# Substitutions in a minibinder against Protein HRI1

The binder covered a surface of strands and loops on Protein HRI1, from leotiomyceta fungi. This surface included a strand near the end of the target sequence, where hydrophobic side chains lay among charged ones.

Target sequence: MASFQLHNASPNQPEIPTPLPKIFTLRTPPSCDAWRKPPSTNDFNAPFLVRTIALSSLRAARVTVTAQWKTKFDQGGLLLVLPPHKKTDDRNHRSQRRWVKTGIEFFEGKPNISTVASDRWSDWSLAPLPEDSARKITIELSREVANHEKTSTLWVHFVDPVSGNKRPLREVAWVFEEENLNGDGECEIGVYSAKPIRDEDDGEKELDVSFEDLIIEEW

Starting minibinder, 86 residues: MADDMTVESAELSPDSTPEERVLRVVVRHGDESYVVRVRYYPDGSGSGARSLPSVLIDDAPEELRFPIALAAKRYLEAHPEAFRAA

Predicted complex (target, then binder):
């Protein structure tokens, strides 16, 4: 039985109704992130609201995300989490969960479309927001279908809120590889928010990240 | 695009089980109807678990899949009794 579960919630998080309303908010304490970087950084203390499904069942997830983005690395969006690799002869190196996060992240004085894929380590890319999007975007994760076959690839798309047209942002080629699908492999899918850096004027200020129209589609 | 959609019905699917309920929502767009199966999980006894319906869409053009899903979701948000009646 799979339902949404809220992890790493702020003590100040208001209750989120069930079923999820059209718009809901994650309250995000400072000093939290999802980020893995050599030699030893492995942060995964940011709030996230996810449900567990079979990875093979995931067709797409989409959400509209917005916040009053203010401080460097303020962020929020979609999160997909995979369990650690099964043990191989790679000593100790891959006992950590793997994940993809995508949404908005504040960097160099402005919000950006941000995607991080973290297998062994994190790999981060940024794209500018479209000129008519100030602080809100619609973002989509989906499994690629090519020549009528599901592939190993996860695509990240920006969705134009006016036209509904999708613009490709990033490929993450390994998400649906056979190793990850074996044995009815599971994933967690939902939303996250993070606030790695305290606000300068109020170091305890929390970030409210709002999500609208979260949809998870299965095959 | 979801504004061009009309929900015609929402009924408990006979494929439902006690631990996994499925509402069969029929969405019309123009002359075509699409079946959206909205999966949800009843709250466990005392667990406090939260549910968000997932969707499965039968045979729809790729560009319409999310508008169809959104129409079903908005309908169910306006008609929460559908979850209880199921």
């Amino acid at each position: 039985m799979a339902s949404f579960q809220l992890h790493n919630a702020s003590p100040n998080q208001p209750e989120i109704p069930t079923p999820l309303p059209k718009i809901f908010t994650l309250r995000t304490p400072p000093s939290c992130d999802a980020w893995r970087k050599p030699p030893s950084t492995n942060d995964f203390n940011a709030p996230f609201l996810v449900r567990t499904i079979a990875l093979s069942s995931l067709r797409a997830a989409r959400v509209t995300v917005t916040a009053q983005w203010k401080t460097k690395f303020d962020q929020g969006g979609l999160l997909l989490v995979l369990p650690p690799h099964k043990k191989t002869d790679d000593r100790n190196h891959r006992s950590q969960r793997r994940w993809v996060k995508t949404g908005i992240e504040f960097f160099e004085g402005k919000p950006n479309i941000s995607t991080v894929a973290s297998d062994r380590w994190s790999d981060w890319s940024l794209a500018p927001l479209p000129e008519d999007s100030a602080r809100k975007i619609t973002i989509e994760l989906s499994r690629e279908v090519a020549n009528h076959e599901k592939t190993s690839t996860l695509w990240v798309h920006f969705v134009d809120p006016v036209s509904g047209n999708k613009r490709p942002l990033r490929e993450v080629a390994w998400v649906f590889e056979e190793e990850n699908l074996n044995g009815d492999g599971e994933c967690e899918i939902g939303v996250y928010s993070a606030k790695p850096i305290r606000d300068e004027d109020d170091g305890e200020k929390e970030l409210d990240v709002s999500f609208e129209d979260l949809i998870i589609e299965e095959w | 695009m979801a504004d061009d959609m009309t929900v015609e019905s929402a009924e408990l699917s006979p494929d439902s089980t006690p631990e996994e309920r499925v509402l069969r929502v029929v969405v019309r767009h123009g002359d075509e109807s699409y079946v959206v199966r909205v999966r949800y999980y009843p709250d466990g006894s005392g667990s406090g678990a939260r549910s968000l319906p997932s969707v499965l869409i039968d045979d729809a053009p790729e560009e319409l899949r999310f508008p169809i899903a959104l129409a079903a979701k908005r309908y169910l948000e306006a008609h929460p009794e559908a979850f209880r009646a199921a």

Every structure and binding outcome described here came from computation, and none from experiment.

## 1. Leucine 56 to arginine

In the starting design, Leu56 of the binder's fourth strand rested against target Glu218. Changing it to arginine was predicted to stabilize the complex, and this mutant became the current lead. Arg56 formed a salt bridge with target Glu218, lay against target Trp219 and hydrogen-bonded to its backbone. A long, positive side chain probably suited this acidic spot better than leucine.

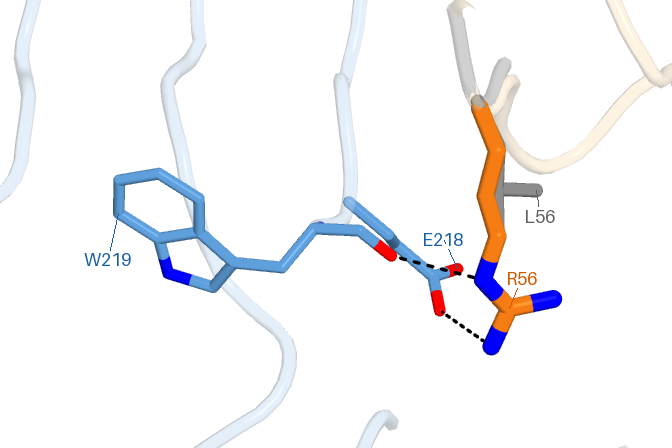
Leucine 56 to arginine, with the old side chain gray, the new one orange, and target Glu218 and Trp219 blue. The close-ups each come from a single predicted structure, whose polar contacts are dashed; the description keeps to bonds found in a majority of the models.

## 2. Tyrosine 41 to glutamate, arginine 50 to aspartate

Binder Tyr41, in the third strand, contacted target Met1, while binder Arg50, in a loop, grazed target Thr18 and Pro19. Predicted binding improved, and both substitutions were carried forward. Neither new side chain made much contact, although binder Arg39 now reached target Met1. The contacts did not clearly explain the gain.

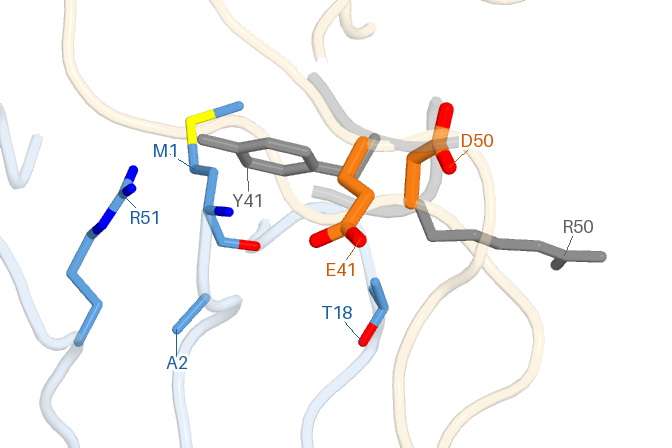
Tyrosine 41 to glutamate and arginine 50 to aspartate, with target Met1, Ala2, Thr18 and Arg51.

## 3. Serine 54 to leucine

Ser54, in the binder's fourth strand, hydrogen-bonded to target Arg51 and Glu218. The leucine mutant was more likely to bind, by the model, and became the current lead. Leu54 lay against target Arg51, Ile53, Ile216 and Glu218, and binder Asp50 gained a backbone hydrogen bond with target Arg51. In this pose, broader nonpolar contact may have outweighed the loss of serine's hydrogen bonds.

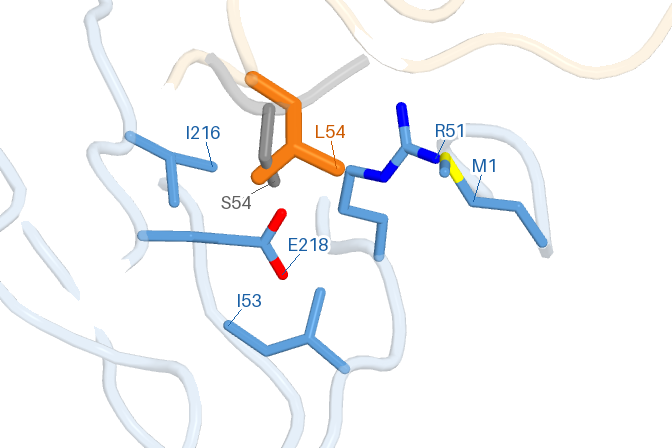
Serine 54 to leucine, with target Arg51, Ile53, Ile216 and Glu218.

## 4. Serine 51 to histidine, proline 53 to alanine

In the binder's loop, Ser51 brushed target Met1 and Arg51, while Pro53 contacted target Phe4 and Leu214 and shared a backbone hydrogen bond with target Ile216. Predicted binding was essentially unchanged, so the current lead stayed. His51 remained peripheral and Ala53 preserved proline's contacts, which may explain the tolerance.

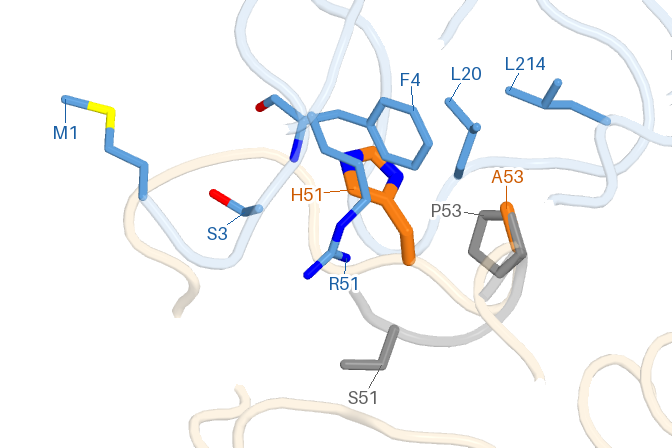
Serine 51 to histidine and proline 53 to alanine, with target Met1, Phe4, Arg51 and Leu214.

## 5. Leucine 54 to isoleucine

Binder Leu54 sat against target Arg51, Ile53, Ile216 and Glu218. Isoleucine improved predicted binding and was adopted. It kept these contacts except the one with Ile53, so added contact was not the explanation. Its beta-branched shape, which generally favors strands, may have helped.

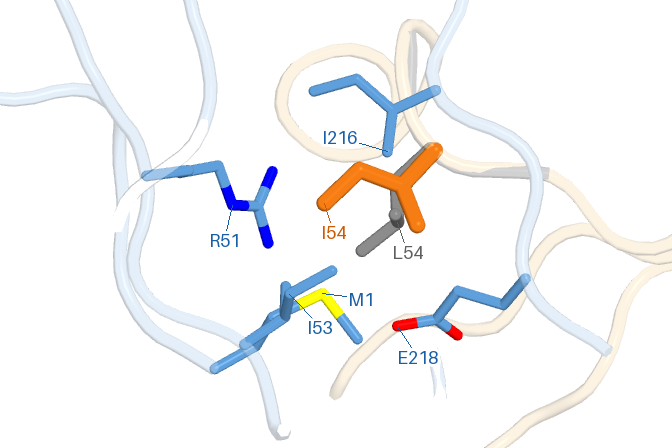
Leucine 54 to isoleucine, with target Arg51, Ile53, Ile216 and Glu218.

## 6. Proline 42 to leucine, aspartate 50 to asparagine, isoleucine 54 to serine

Binder Pro42, in a loop, had no lasting target contact. Binder Asp50 made a backbone hydrogen bond with target Arg51, and Ile54 touched target Arg51, Ile216 and Glu218. Together, the substitutions were predicted to stabilize the complex, and all three entered the current lead.

The binder shifted on the target. Its Ser54 again hydrogen-bonded to target Arg51 and Glu218, Asn50 made only glancing contacts, and Leu42 made no steady ones. Binder Arg39 gained a backbone hydrogen bond with target Arg51 and binder Leu52 reached target Leu20, while binder Glu41 and Pro53 lost contacts. Serine had earlier ranked below leucine, so the preference at position 54 may depend on the pose, and no single substitution could be credited.

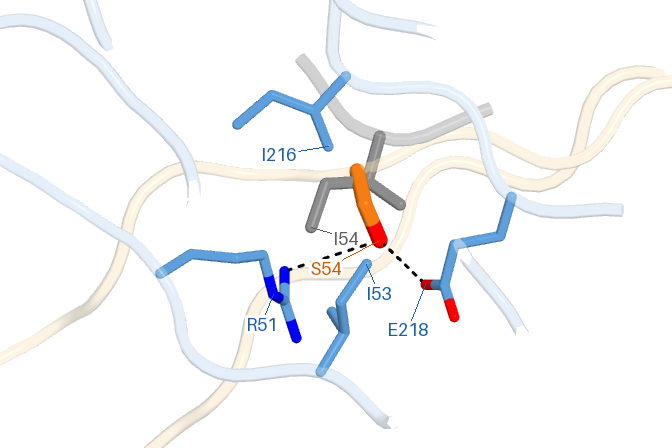
Isoleucine 54 to serine, with target Arg51, Ile53, Ile216 and Glu218.

## 7. Glutamate 62 to aspartate

Glu62, in the binder's first helix, formed a salt bridge with target Arg59. Shortening it made little difference to predicted binding, and the substitution was not kept. Asp62 made the same bridge, suggesting that either acid could serve.

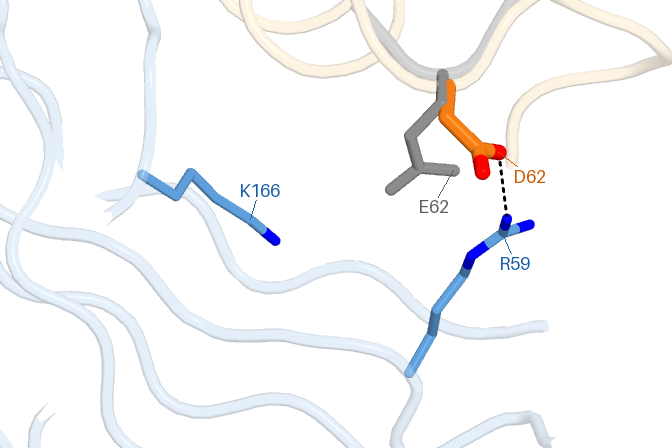
Glutamate 62 to aspartate, with target Arg59 and Lys166.

## 8. Valine 55 to leucine

Val55, in the binder's fourth strand, paired with the backbone of target Ile216 and Glu218 and touched target Glu217. By the model, the mutant was about as likely to bind as the current lead, which stayed. Leu55 kept these interactions and reached target Ile215, while binder Glu77 lost contact with target Pro21. The backbone pairing probably mattered more than the extra carbon.

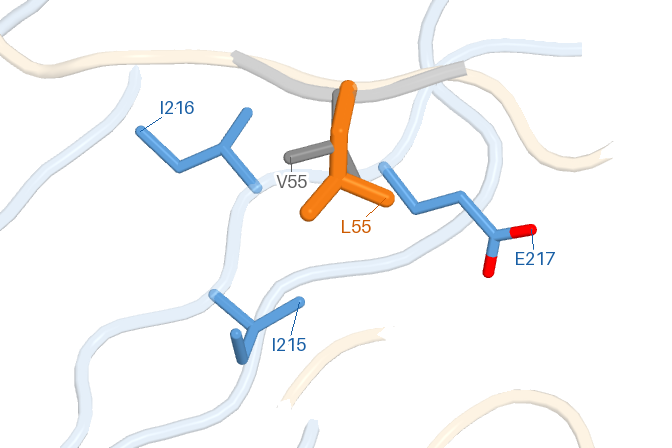
Valine 55 to leucine, with target Ile215, Ile216 and Glu217.

## 9. Leucine 52 to lysine, arginine 56 to serine, isoleucine 57 to valine

From the binder's loop, Leu52 nestled among target Leu20, Leu49, Val50, Leu214 and Ile216. On its fourth strand, Arg56 engaged target Glu218 and Trp219, and Ile57 skimmed target Glu217. Predicted binding was sharply reduced, and the mutant was set aside. It could not be placed reliably on the target. Putting a charge in a hydrophobic patch and removing a salt bridge were both plausible causes, but their effects were not separated.

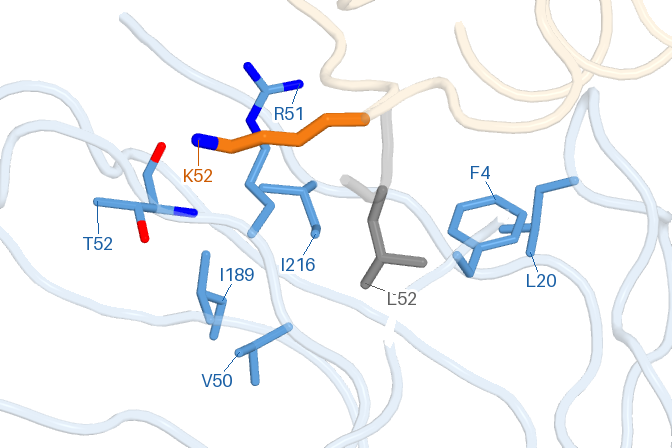
Leucine 52 to lysine, overlaid on the earlier design's pose, with target Leu20, Val50, Arg51 and Ile216.

## 10. Arginine 65 to glutamate

Arg65, in the binder's first helix, formed a salt bridge with target Glu217 while lying against the like-charged target Arg59. Reversing its charge was predicted to destabilize the complex severely, so arginine stayed. Glu65 paired with target Arg59 but sat near the negative Glu217. Binder Glu62 lost its own bridge to Arg59, and binder Leu52 lost contact with target Leu20 and Leu49. The new pairing apparently could not offset the repulsion and these losses.

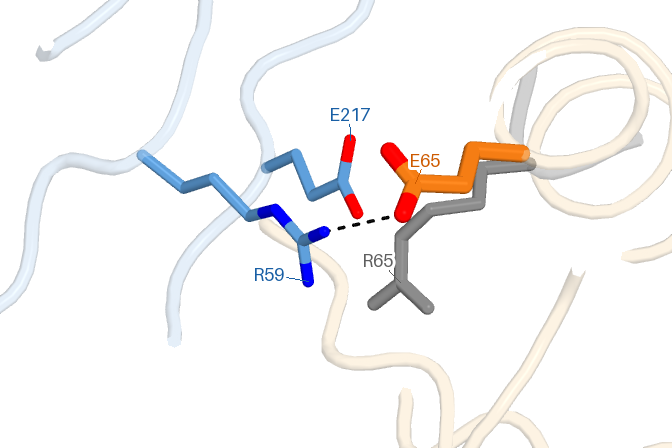
Arginine 65 to glutamate, with target Arg59 and Glu217.

## 11. Glutamate 77 to arginine

Farther along that helix, binder Glu77 touched target Pro21. Predicted binding stayed about level, and the current lead was retained. Arg77 added contact with target Lys22, while binder Arg74 lost both its salt bridge to target Asp213 and its unfavorable closeness to Lys22. These effects may have cancelled out.

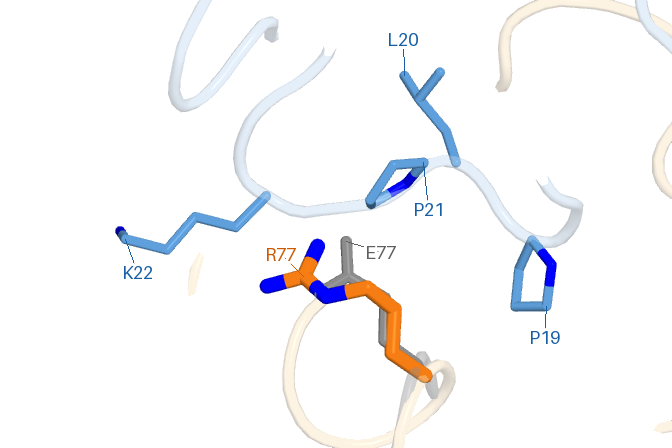
Glutamate 77 to arginine, with target Pro19, Leu20, Pro21 and Lys22.

## 12. Valine 55 to histidine, arginine 65 to glutamate

Binder Val55 shared backbone hydrogen bonds with target Ile216 and Glu218, and binder Arg65 paired with target Glu217. The model rated this mutant far less likely to bind, and it was dropped. No dependable arrangement of the complex emerged. Glu65 alone had already been very costly, so the role of histidine remained unclear.

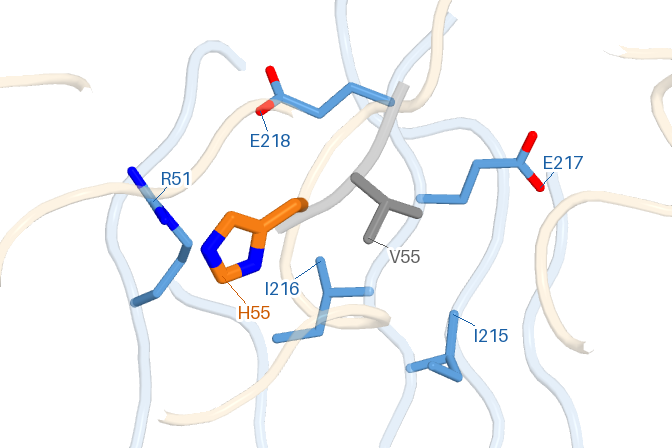
Valine 55 to histidine, overlaid on the earlier design's pose, with target Ile215, Ile216, Glu217 and Glu218.

## 13. Phenylalanine 66 to glutamate

Phe66, in the binder's first helix, leaned on target Arg62 and Ile215. Glutamate greatly reduced predicted binding and was not kept. The mutant's position on the target was uncertain. Although an acid could in principle pair with Arg62, the ring's cover over Ile215 and the arginine's nonpolar stem was probably worth more.

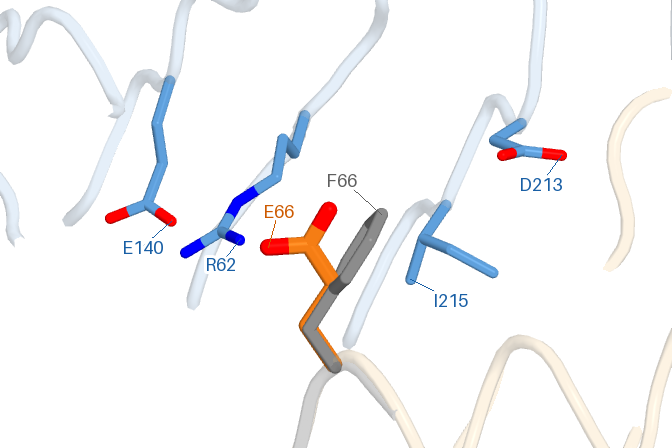
Phenylalanine 66 to glutamate, overlaid on the earlier design's pose, with target Arg62, Glu140, Asp213 and Ile215.

## 14. Alanine 49 to isoleucine, glutamate 62 to aspartate, alanine 69 to serine

Binder Ala49, in a loop, grazed target Ala2 and Ser3. On the binder's first helix, Glu62 paired with target Arg59 and Ala69 touched target Ile215. The combination was predicted to destabilize the complex and was discarded. Ile49 reached target Pro19, and Asp62 and Ser69 kept their partners, but binder Leu52 and Glu77 lost target Ile216 and Pro21, respectively. Since Asp62 alone had been neutral, the bulk of Ile49 or the polarity of Ser69 seemed likelier causes.

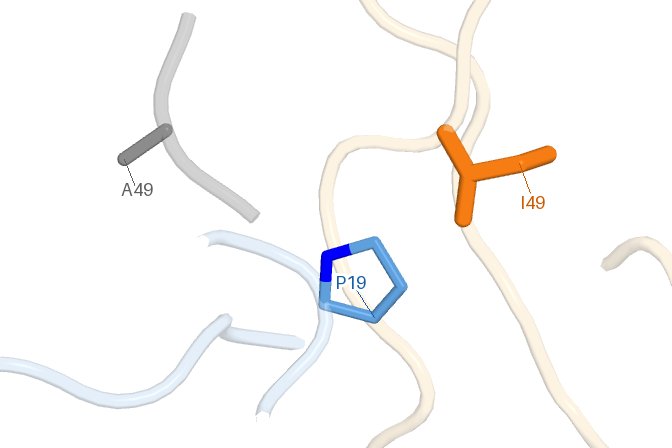
Alanine 49 to isoleucine, with the old binder overlaid on the new pose and target Pro19 drawn.

## 15. Proline 53 to serine, serine 54 to isoleucine

Binder Pro53 lightly touched target Leu20, Arg51 and Ile216, while binder Ser54 hydrogen-bonded to target Arg51 and Glu218. Predicted binding fell steeply, leaving the current lead in place. The pose shifted: Ser53 took over those hydrogen bonds, Ile54 paired with the backbone of target Glu218, and binder Leu52 lost target Leu20 and Leu49. The strand appeared to have slipped by one residue. Because Ile54 had been favorable earlier, the harm probably depended on its new context.

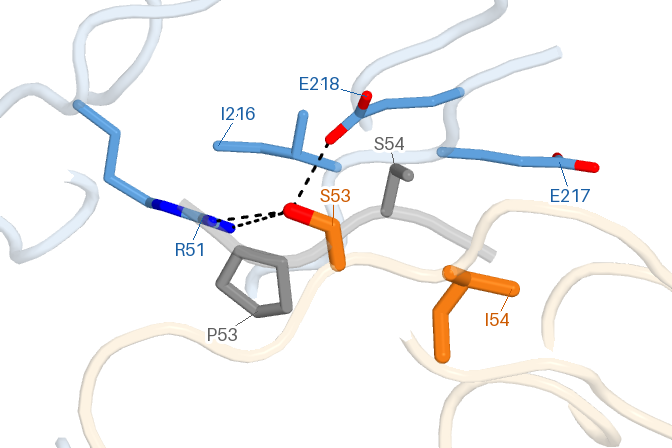
Proline 53 to serine and serine 54 to isoleucine, with the old binder overlaid on the new pose beside target Arg51, Ile216, Glu217 and Glu218.

## What the predictions favored

Mutant 6 was the best overall, with a confidently modelled interface and far better predicted binding than the start. It carried tyrosine 41 to glutamate, proline 42 to leucine, arginine 50 to asparagine and leucine 56 to arginine.

Final sequence: MADDMTVESAELSPDSTPEERVLRVVVRHGDESYVVRVRYELDGSGSGANSLPSVRIDDAPEELRFPIALAAKRYLEAHPEAFRAA

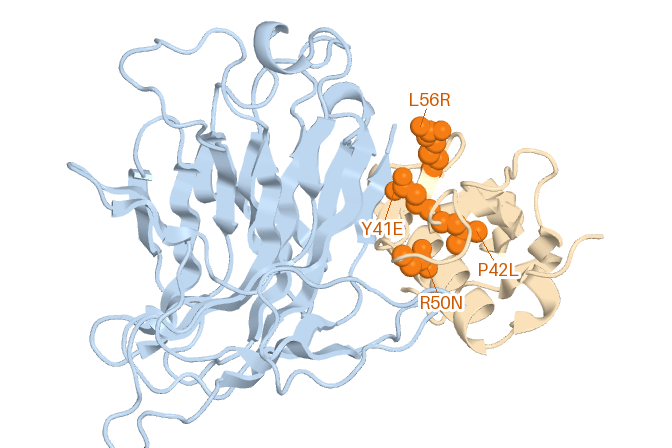
The whole final complex, with the target pale blue, the binder pale orange and side chains that differ from the start as orange spheres.

The predictions favored a binder strand paired with the backbone of target Ile216 and Glu218, through valine or leucine at position 55. Nonpolar binder residues flanked it: Leu52 in the hydrophobic patch, and Phe66 and Ala69 over target Ile215. The favored charges were binder Arg56 and Arg65 opposite target Glu218 and Glu217, and either acid at binder position 62 opposite target Arg59. Binder position 54 suited isoleucine in one pose and held serine in the best one.

The predictions argued against glutamate at binder positions 65 and 66. Less directly, since the evidence came from combined substitutions, they also disfavored a charge at position 52 and changes that moved the strand out of register.